The target is a CBS domain-containing protein from an Armatimonadota bacterium, possibly a single domain of a longer chain. The site combines a helical stretch near its C-terminus, rich in hydrophobic and acidic residues, with neighbouring loops and strands.

Target sequence: MNLSEIMTKELVTCTADETLTQAAKKMGDANVGSCPVVEGEQLVGLLTDRDIATRAVAKGLDPSTTKVSQVMTRDVITGHPQMSIEDACELLSENQIRRLPVVEGKKLVGFVALADLAIDVDEEEMVAETLHKISMPSKW

The binder is a nanobody, starting from this sequence: QVQLQESGGGLVQAGGSLRLSCVASGRSISDDLMVWFRQAPGKERKFVAAIYKGRTRYAESVKGRFTISRDNAKNTVHLQMNSLKPEDTAVYYCHSIDQNRNRDYWGKGTQVTVSS

Here is the predicted structure of the unmutated complex.
Amino acid sequence: MNLSEIMTKELVTCTADETLTQAAKKMGDANVGSCPVVEGEQLVGLLTDRDIATRAVAKGLDPSTTKVSQVMTRDVITGHPQMSIEDACELLSENQIRRLPVVEGKKLVGFVALADLAIDVDEEEMVAETLHKISMPSKW
Amino acid sequence: QVQLQESGGGLVQAGGSLRLSCVASGRSISDDLMVWFRQAPGKERKFVAAIYKGRTRYAESVKGRFTISRDNAKNTVHLQMNSLKPEDTAVYYCHSIDQNRNRDYWGKGTQVTVSS
Repeated sequence: MNLSEIMTKELVTCTADETLTQAAKKMGDANVGSCPVVEGEQLVGLLTDRDIATRAVAKGLDPSTTKVSQVMTRDVITGHPQMSIEDACELLSENQIRRLPVVEGKKLVGFVALADLAIDVDEEEMVAETLHKISMPSKW
Repeated sequence: QVQLQESGGGLVQAGGSLRLSCVASGRSISDDLMVWFRQAPGKERKFVAAIYKGRTRYAESVKGRFTISRDNAKNTVHLQMNSLKPEDTAVYYCHSIDQNRNRDYWGKGTQVTVSS
């Protein structure tokens, strides 16, 4: 089983050129704390509510004029459609993330959520180990 | 401040039943992945059951005996434990995973002791 079989293909995304106000509204309406950032179809970053708070608000930037590209995280952990469930679980636990963007080449094609793995994947021991590892305090 | 509080543990004879509750305060858990773990003395914390939007998964060792459920109106998750065995003796922990915000929360645990 690979990520293409369980990934969510309907995505809430932001563009690098939109304002933080526009992006924050999308995130609020979708009830998410992060938003993949695309240029065209290409994944170029990840905007989080922490990015907005620490990199814009804390520095006195005006969210109505500040662009997503100015504050987004550029080093994004991703999977690919042919990646195995086992490798995806390892990425989630190693990086302490609970949602994994899936890219094909540079194109964002979906994401995998921890709940999809925990409930829908018929690999009881692997799922239990992943949940345990993600629930542990920071390795560092 | 988000808090999870477990209750319903105690001492019970083998073959008996207990119902654990986990009440959340500070935020809604209706969209969370909710998990029960247990930890026997000197052992690693182990998965017991999970629930997400009405779908459930159980560890093989508890399948058919335990039932996880949620009451979103009361912001509560339950674990109904039937046909209890001495090997079910552990501290049971409630765990809430807010995957959309990449955060998780733990309860303080409730002791379950099953006597033979």

Numbering runs sequentially along each chain, not by an antibody scheme. All structures and binding effects here are model predictions, and experiments might show otherwise. Each design is compared with the parent sequence, meaning the best so far, and all mutations are in the binder.

Is complex formation favoured or disfavoured by A59V, where the binder's CDR2 Ala59 only grazes target Glu124? Neither; predicted binding is about the same, and the parent sequence stays. Valine rests against Glu124, but this small added contact seems to count for little.

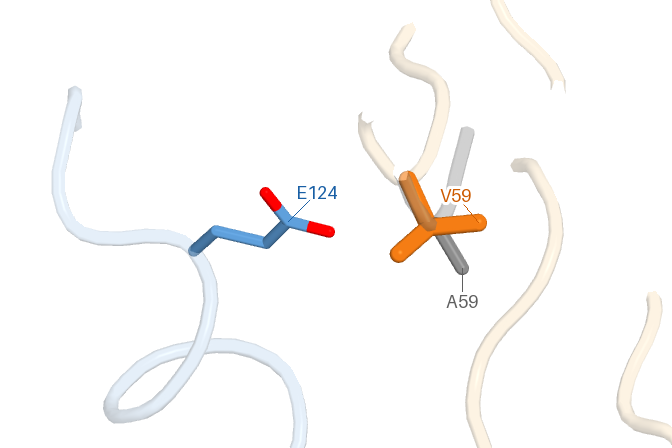
A59V beside target Glu124, with the old side chain gray, the new one orange and target residues blue. Throughout, dashed lines are the polar contacts of just the one model drawn; only those that persist from model to model count as bonds in the text.

Arg55, in CDR2, lies against target Ile119 and forms a salt bridge with Asp120. Is the R55H variant worse at binding than the parent sequence? Yes, it is predicted to be worse. Histidine keeps the Ile119 contact but loses the salt bridge, probably because it is shorter and mostly uncharged. Binder Leu33, His95 and Gln99 also lose contacts.

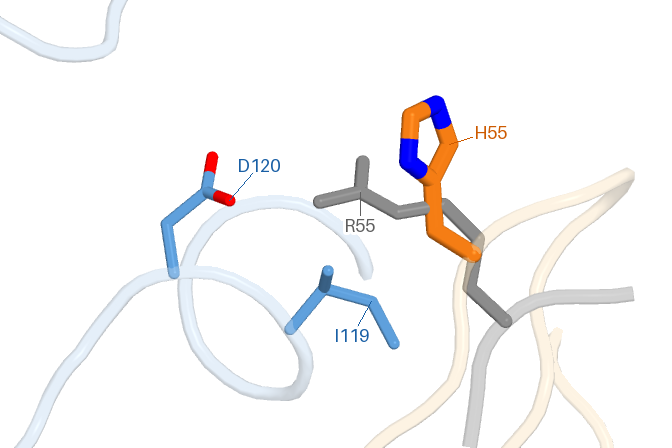
R55H with target Ile119 and Asp120.

Leu33, in CDR1, nestles against target Leu114, Ala115, Ala118 and Ile119, while binder Tyr58, in CDR2, just brushes target Glu124. Does binding survive L33Y/Y58E intact? No, it is predicted to weaken sharply, and the nanobody cannot be placed reliably. Tyrosine might crowd the hydrophobic patch, or glutamate might repel Glu124; this design cannot separate the two.

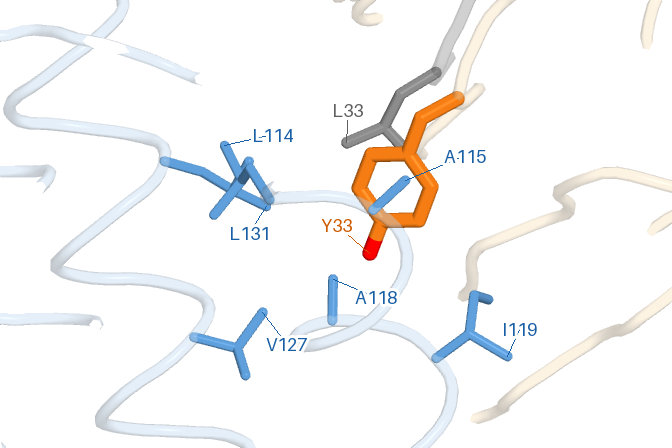
L33Y with target Leu114, Ala115, Ala118, Ile119, Val127 and Leu131.

Y58T changes only the binder tyrosine that brushes target Glu124. Does it give a better, worse or equivalent binder? A better one, by prediction, and it becomes the parent sequence. Thr58 has no lasting contact with the target, so its contacts do not explain the gain.

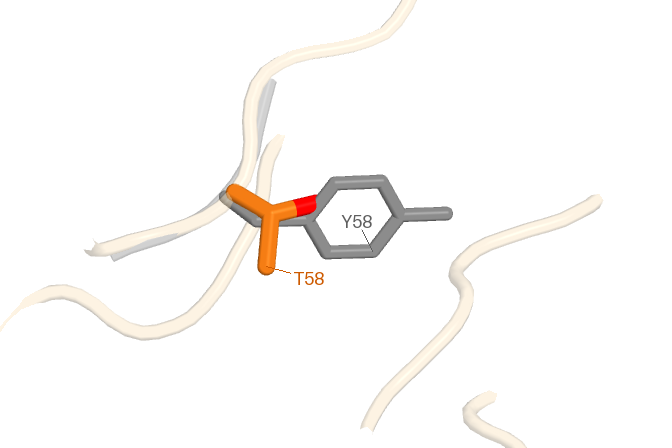
Y58T, with no target residue close enough to be drawn.

Is complex formation favoured or disfavoured by L33I, at the leucine touching target Leu114, Ala115, Ala118 and Ile119? Strongly disfavoured, the model predicts. Isoleucine holds Leu114 and Ala115 but misses the other two, and binder Arg55 loses a salt bridge to target Asp116. New contacts elsewhere do not compensate. Isoleucine branches closer to the backbone, which suggests that shape matters here as well as hydrophobicity.

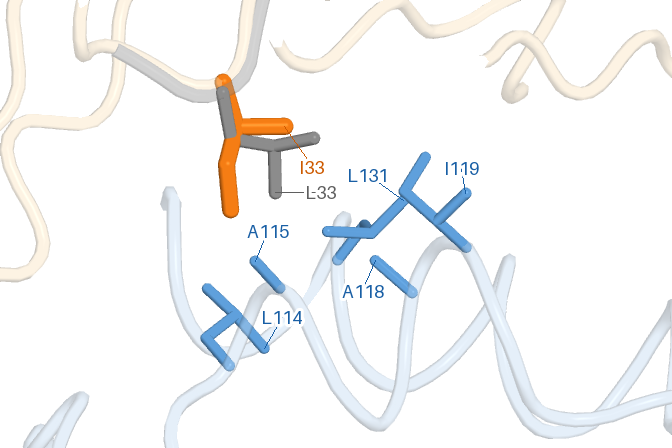
L33I with target Leu114, Ala115, Ala118, Ile119 and Leu131.

Asn100, in CDR3, touches target Val32, hydrogen-bonds to Arg99 and pairs backbone to backbone with Gly33. Is the N100I variant worse at binding than the parent sequence? Yes, worse in the model. Of these contacts, only Val32 remains. Isoleucine has no polar side-chain group, and its branching may disturb the backbone pairing.

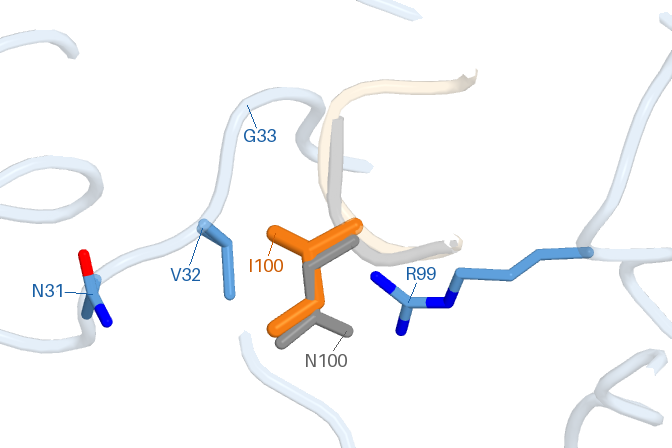
N100I with target Asn31, Val32, Gly33 and Arg99.

Does binding survive R55F intact, given that binder Arg55 now bridges to both target Asp116 and Asp120 while leaning on Ile119? No, it is expected to weaken. Phenylalanine still meets Ile119 but offers the aspartates no charge, the likely cost. Binder Leu33 also slips off Ile119.

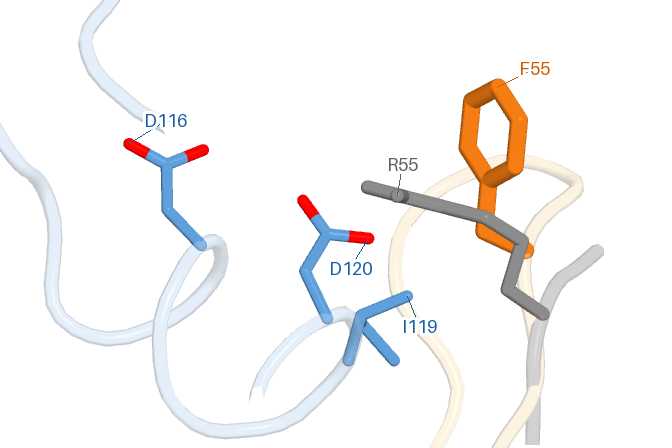
R55F with target Asp116, Ile119 and Asp120.

In this parent sequence, CDR3 Arg101 rests on target Asn31 and hydrogen-bonds to it. Is R101S a better, worse or equivalent binder? A much worse one, as computed. Serine makes only faint contact with target Asp49 and is probably too small to cover the Asn31 loop. Binder Asn102 also loses a hydrogen bond to target Arg98, and binder Leu33 its contact with Ile119.

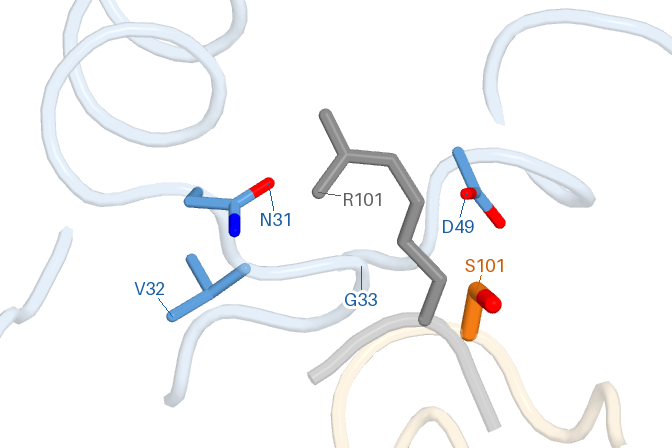
R101S with target Asn31, Val32, Gly33 and Asp49.

Is complex formation favoured or disfavoured by R101H, which replaces the same arginine on target Asn31? Favoured, in the prediction, and this design becomes the parent sequence. Histidine lies along target Asn31, Val32 and Gly33. Taken with serine's result, this suggests that covering the loop matters more than a full positive charge.

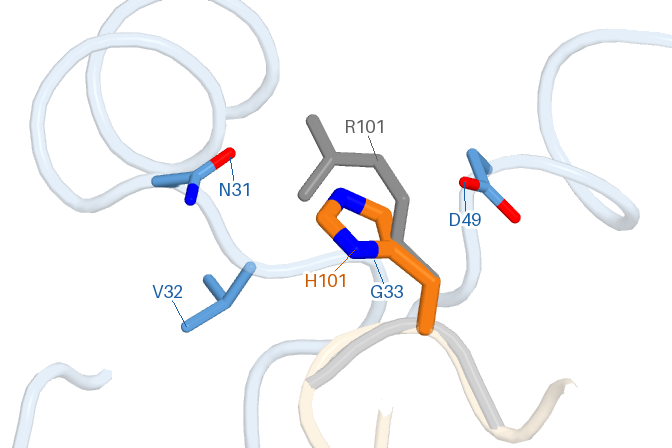
R101H with target Asn31, Val32, Gly33 and Asp49.

Binder Ala59 still grazes target Glu124, while binder Asn100 touches target Val32 and hydrogen-bonds to the backbones of Asn31 and Gly33. Is the A59V/N100R variant worse at binding than the parent sequence? No, it is predicted to be better, and both mutations are carried forward. Val59 rests on Glu124, and Arg100 keeps the Gly33 pairing while bonding to the backbone of target Ala30. Binder Arg57 gains contact with target Val127. The earlier neutral result for A59V hints that arginine contributes, but N100R is not tested alone.

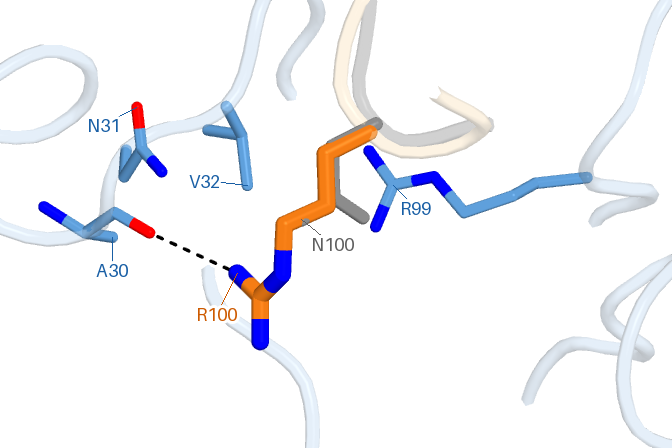
N100R with target Ala30, Asn31, Val32 and Arg99.

Asn102, in CDR3, touches target Ile97 and hydrogen-bonds to the backbone of Gln96 and to Arg98, including its backbone. Does binding survive N102Y intact? No, the predicted loss is large, and no dependable bound arrangement emerges. A bulky ring probably cannot reproduce the close-range bonds of a small amide.

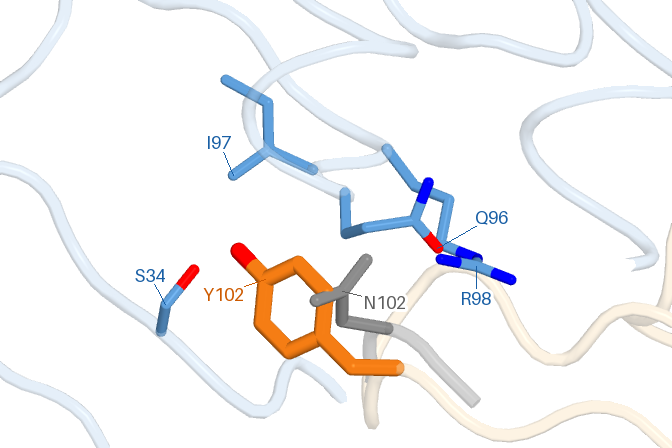
N102Y with target Ser34, Gln96, Ile97 and Arg98.

R55Y replaces the arginine that meets target Asp116, Asp120 and Ile119. Is the result a better, worse or equivalent binder? Far worse, in the model. Tyrosine retains only Ile119, which binder Leu33 again lets go. Its hydroxyl appears to be no substitute for a positive charge: all three rings tried here forfeit the salt bridging.

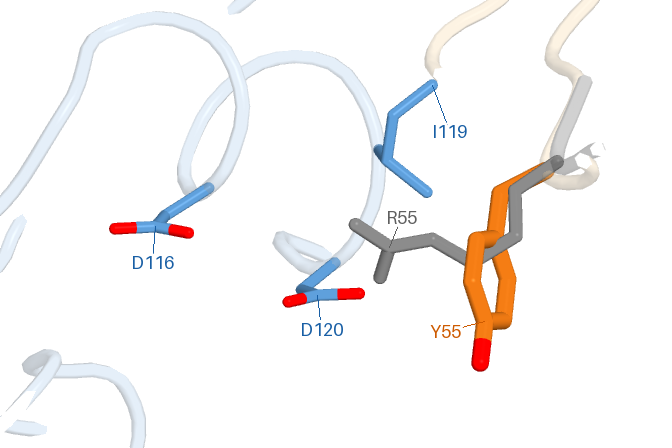
R55Y with target Asp116, Ile119 and Asp120.

Arg57, in CDR2, hydrogen-bonds to the backbones of target Ala118 and Val121 and lies against Val127. Is complex formation favoured or disfavoured by R57D? Heavily disfavoured, by prediction. Aspartate trades these contacts for one with target Ile119. It cannot donate hydrogen bonds to backbone carbonyls, and its charge probably suits this acidic region poorly.

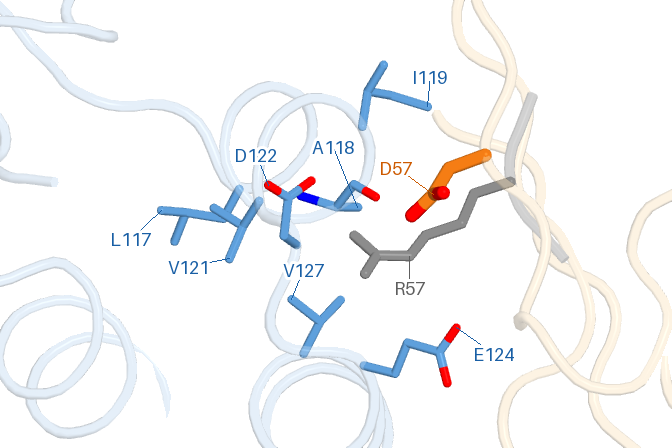
R57D with target Ala118, Ile119, Val121, Asp122, Glu124 and Val127.

L33Y now comes alone, replacing the leucine set against target Leu114, Ala115, Ala118 and Ile119. Is this variant worse at binding than the parent sequence? Yes, predicted binding is far worse, with no reliable placement on the target. Tyrosine is enough to do this without Y58E, presumably because it is too large for the space.

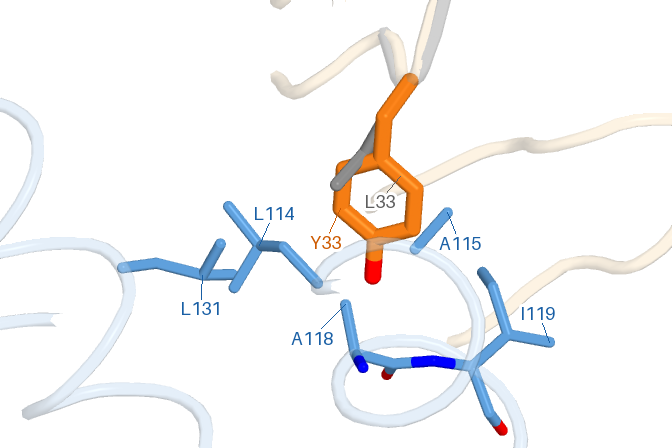
L33Y laid onto the earlier design's pose, with target Leu114, Ala115, Ala118, Ile119 and Leu131.

Does binding survive R57Q intact, at the arginine that reaches target Val127 and the backbones of Ala118 and Val121? No, it is computed to weaken greatly. Glutamine keeps the Val121 bond and touches Ile119, but misses Ala118 and Val127, while binder Arg55 loses its bridge to target Asp116. Since a neutral residue also fares badly, repulsion is unlikely to explain aspartate's result fully; arginine's reach and multiple donors seem important.

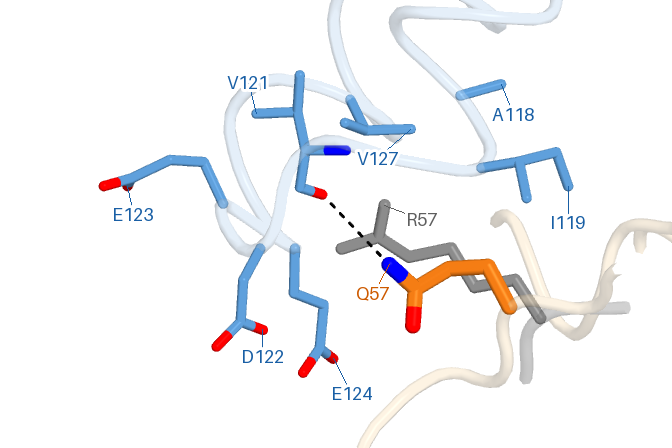
R57Q with target Ala118, Ile119, Val121, Glu124 and Val127.

Binder Val59 rests on target Glu124. Is V59H a better, worse or equivalent binder? Worse, the model predicts. Histidine only skims target Glu124 and Ala128. Alanine's contact is also slight yet is tolerated, so an awkward fit of the larger ring may be the cause.

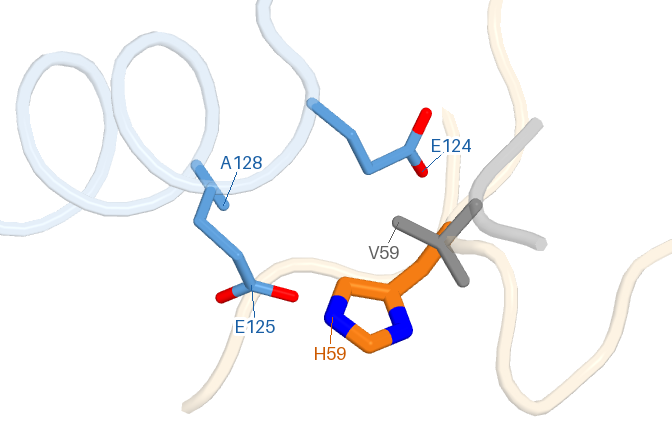
V59H with target Glu124, Glu125 and Ala128.

Is complex formation favoured or disfavoured by I97S, where CDR3 Ile97 sits against target Arg98 and Leu114? It is predicted to be strongly disfavoured. Serine hardly reaches Arg98 and leaves Leu114. Binder Leu33 loses target Leu114 and Ile119, and binder Arg57 its bond to Ala118, suggesting that isoleucine's bulk supports the surrounding interface.

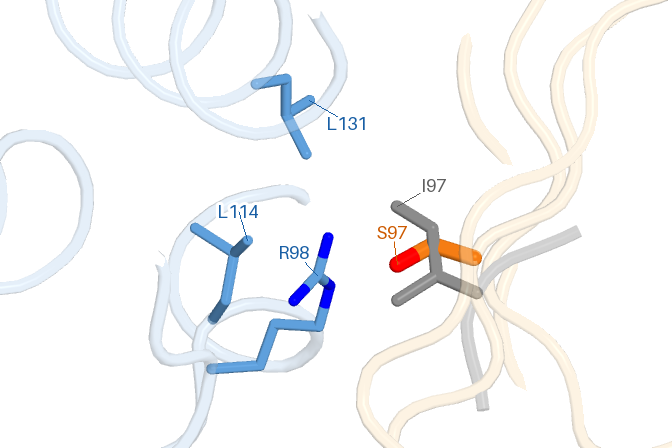
I97S with target Arg98, Leu114 and Leu131.

In the current parent sequence, Leu33 still touches target Leu114, Ala115, Ala118 and Ile119. Is the L33I variant worse at binding in this setting? Yes, much worse by prediction. Isoleucine again reaches only Leu114 and Ala115. Binder Arg55 loses target Asp116, and binder Val59 and Glu60 lose Glu124. The mutations gained since the earlier attempt do not appear to relax the preference for leucine's shape.

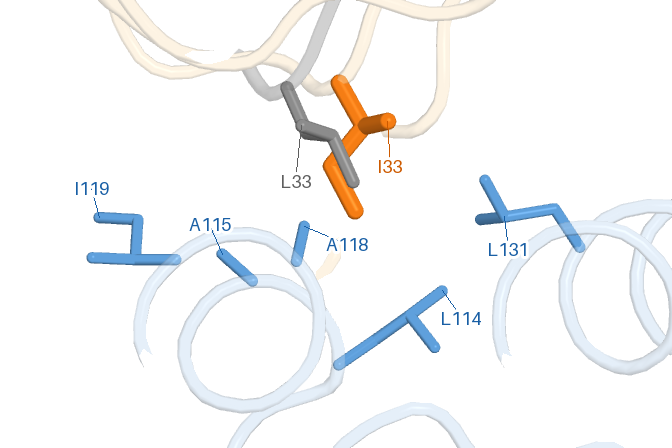
L33I with target Leu114, Ala115, Ala118, Ile119 and Leu131.

The best design carries Y58T/A59V/N100R/R101H. It is predicted to bind far better than the starting nanobody, with a confidently modelled interface.

Its sequence is: QVQLQESGGGLVQAGGSLRLSCVASGRSISDDLMVWFRQAPGKERKFVAAIYKGRTRTVESVKGRFTISRDNAKNTVHLQMNSLKPEDTAVYYCHSIDQRHNRDYWGKGTQVTVSS

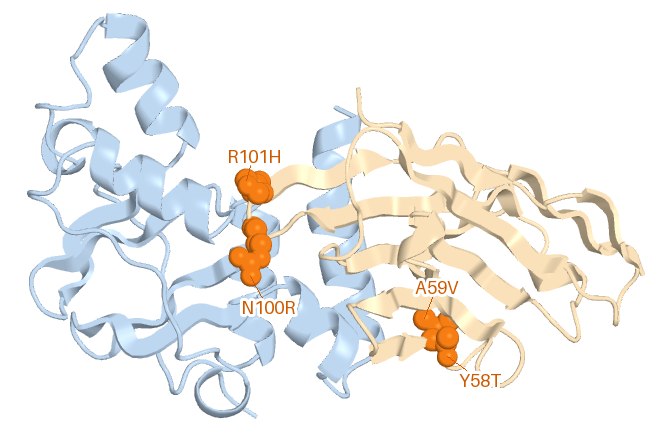
The whole final complex, with the target pale blue, the binder pale orange and side chains that differ from the start as orange spheres.

The predictions favour a close hydrophobic fit around target Leu114 to Ile119, supplied by binder Leu33 and Ile97. Beside it they favour two binder arginines: Arg55 for target Asp116 and Asp120, and Arg57 for the backbones of Ala118 and Val121. In CDR3, they favour His101 along the target's Asn31 to Gly33 loop, a polar residue at 100 that preserves backbone pairing, and the small amide of Asn102 against target Gln96 to Arg98. At the edge, threonine suits binder position 58, and alanine or valine suits 59. Binder Phe37 and Phe47 on target Leu131, and binder Asp104 paired with target Arg98, also contribute contacts, though no mutation tests them.

The predictions argue against isoleucine or tyrosine at binder position 33, neutral rings at 55, shorter side chains at 57, histidine at 59, isoleucine at 100, serine at 97 or 101, and tyrosine at 102.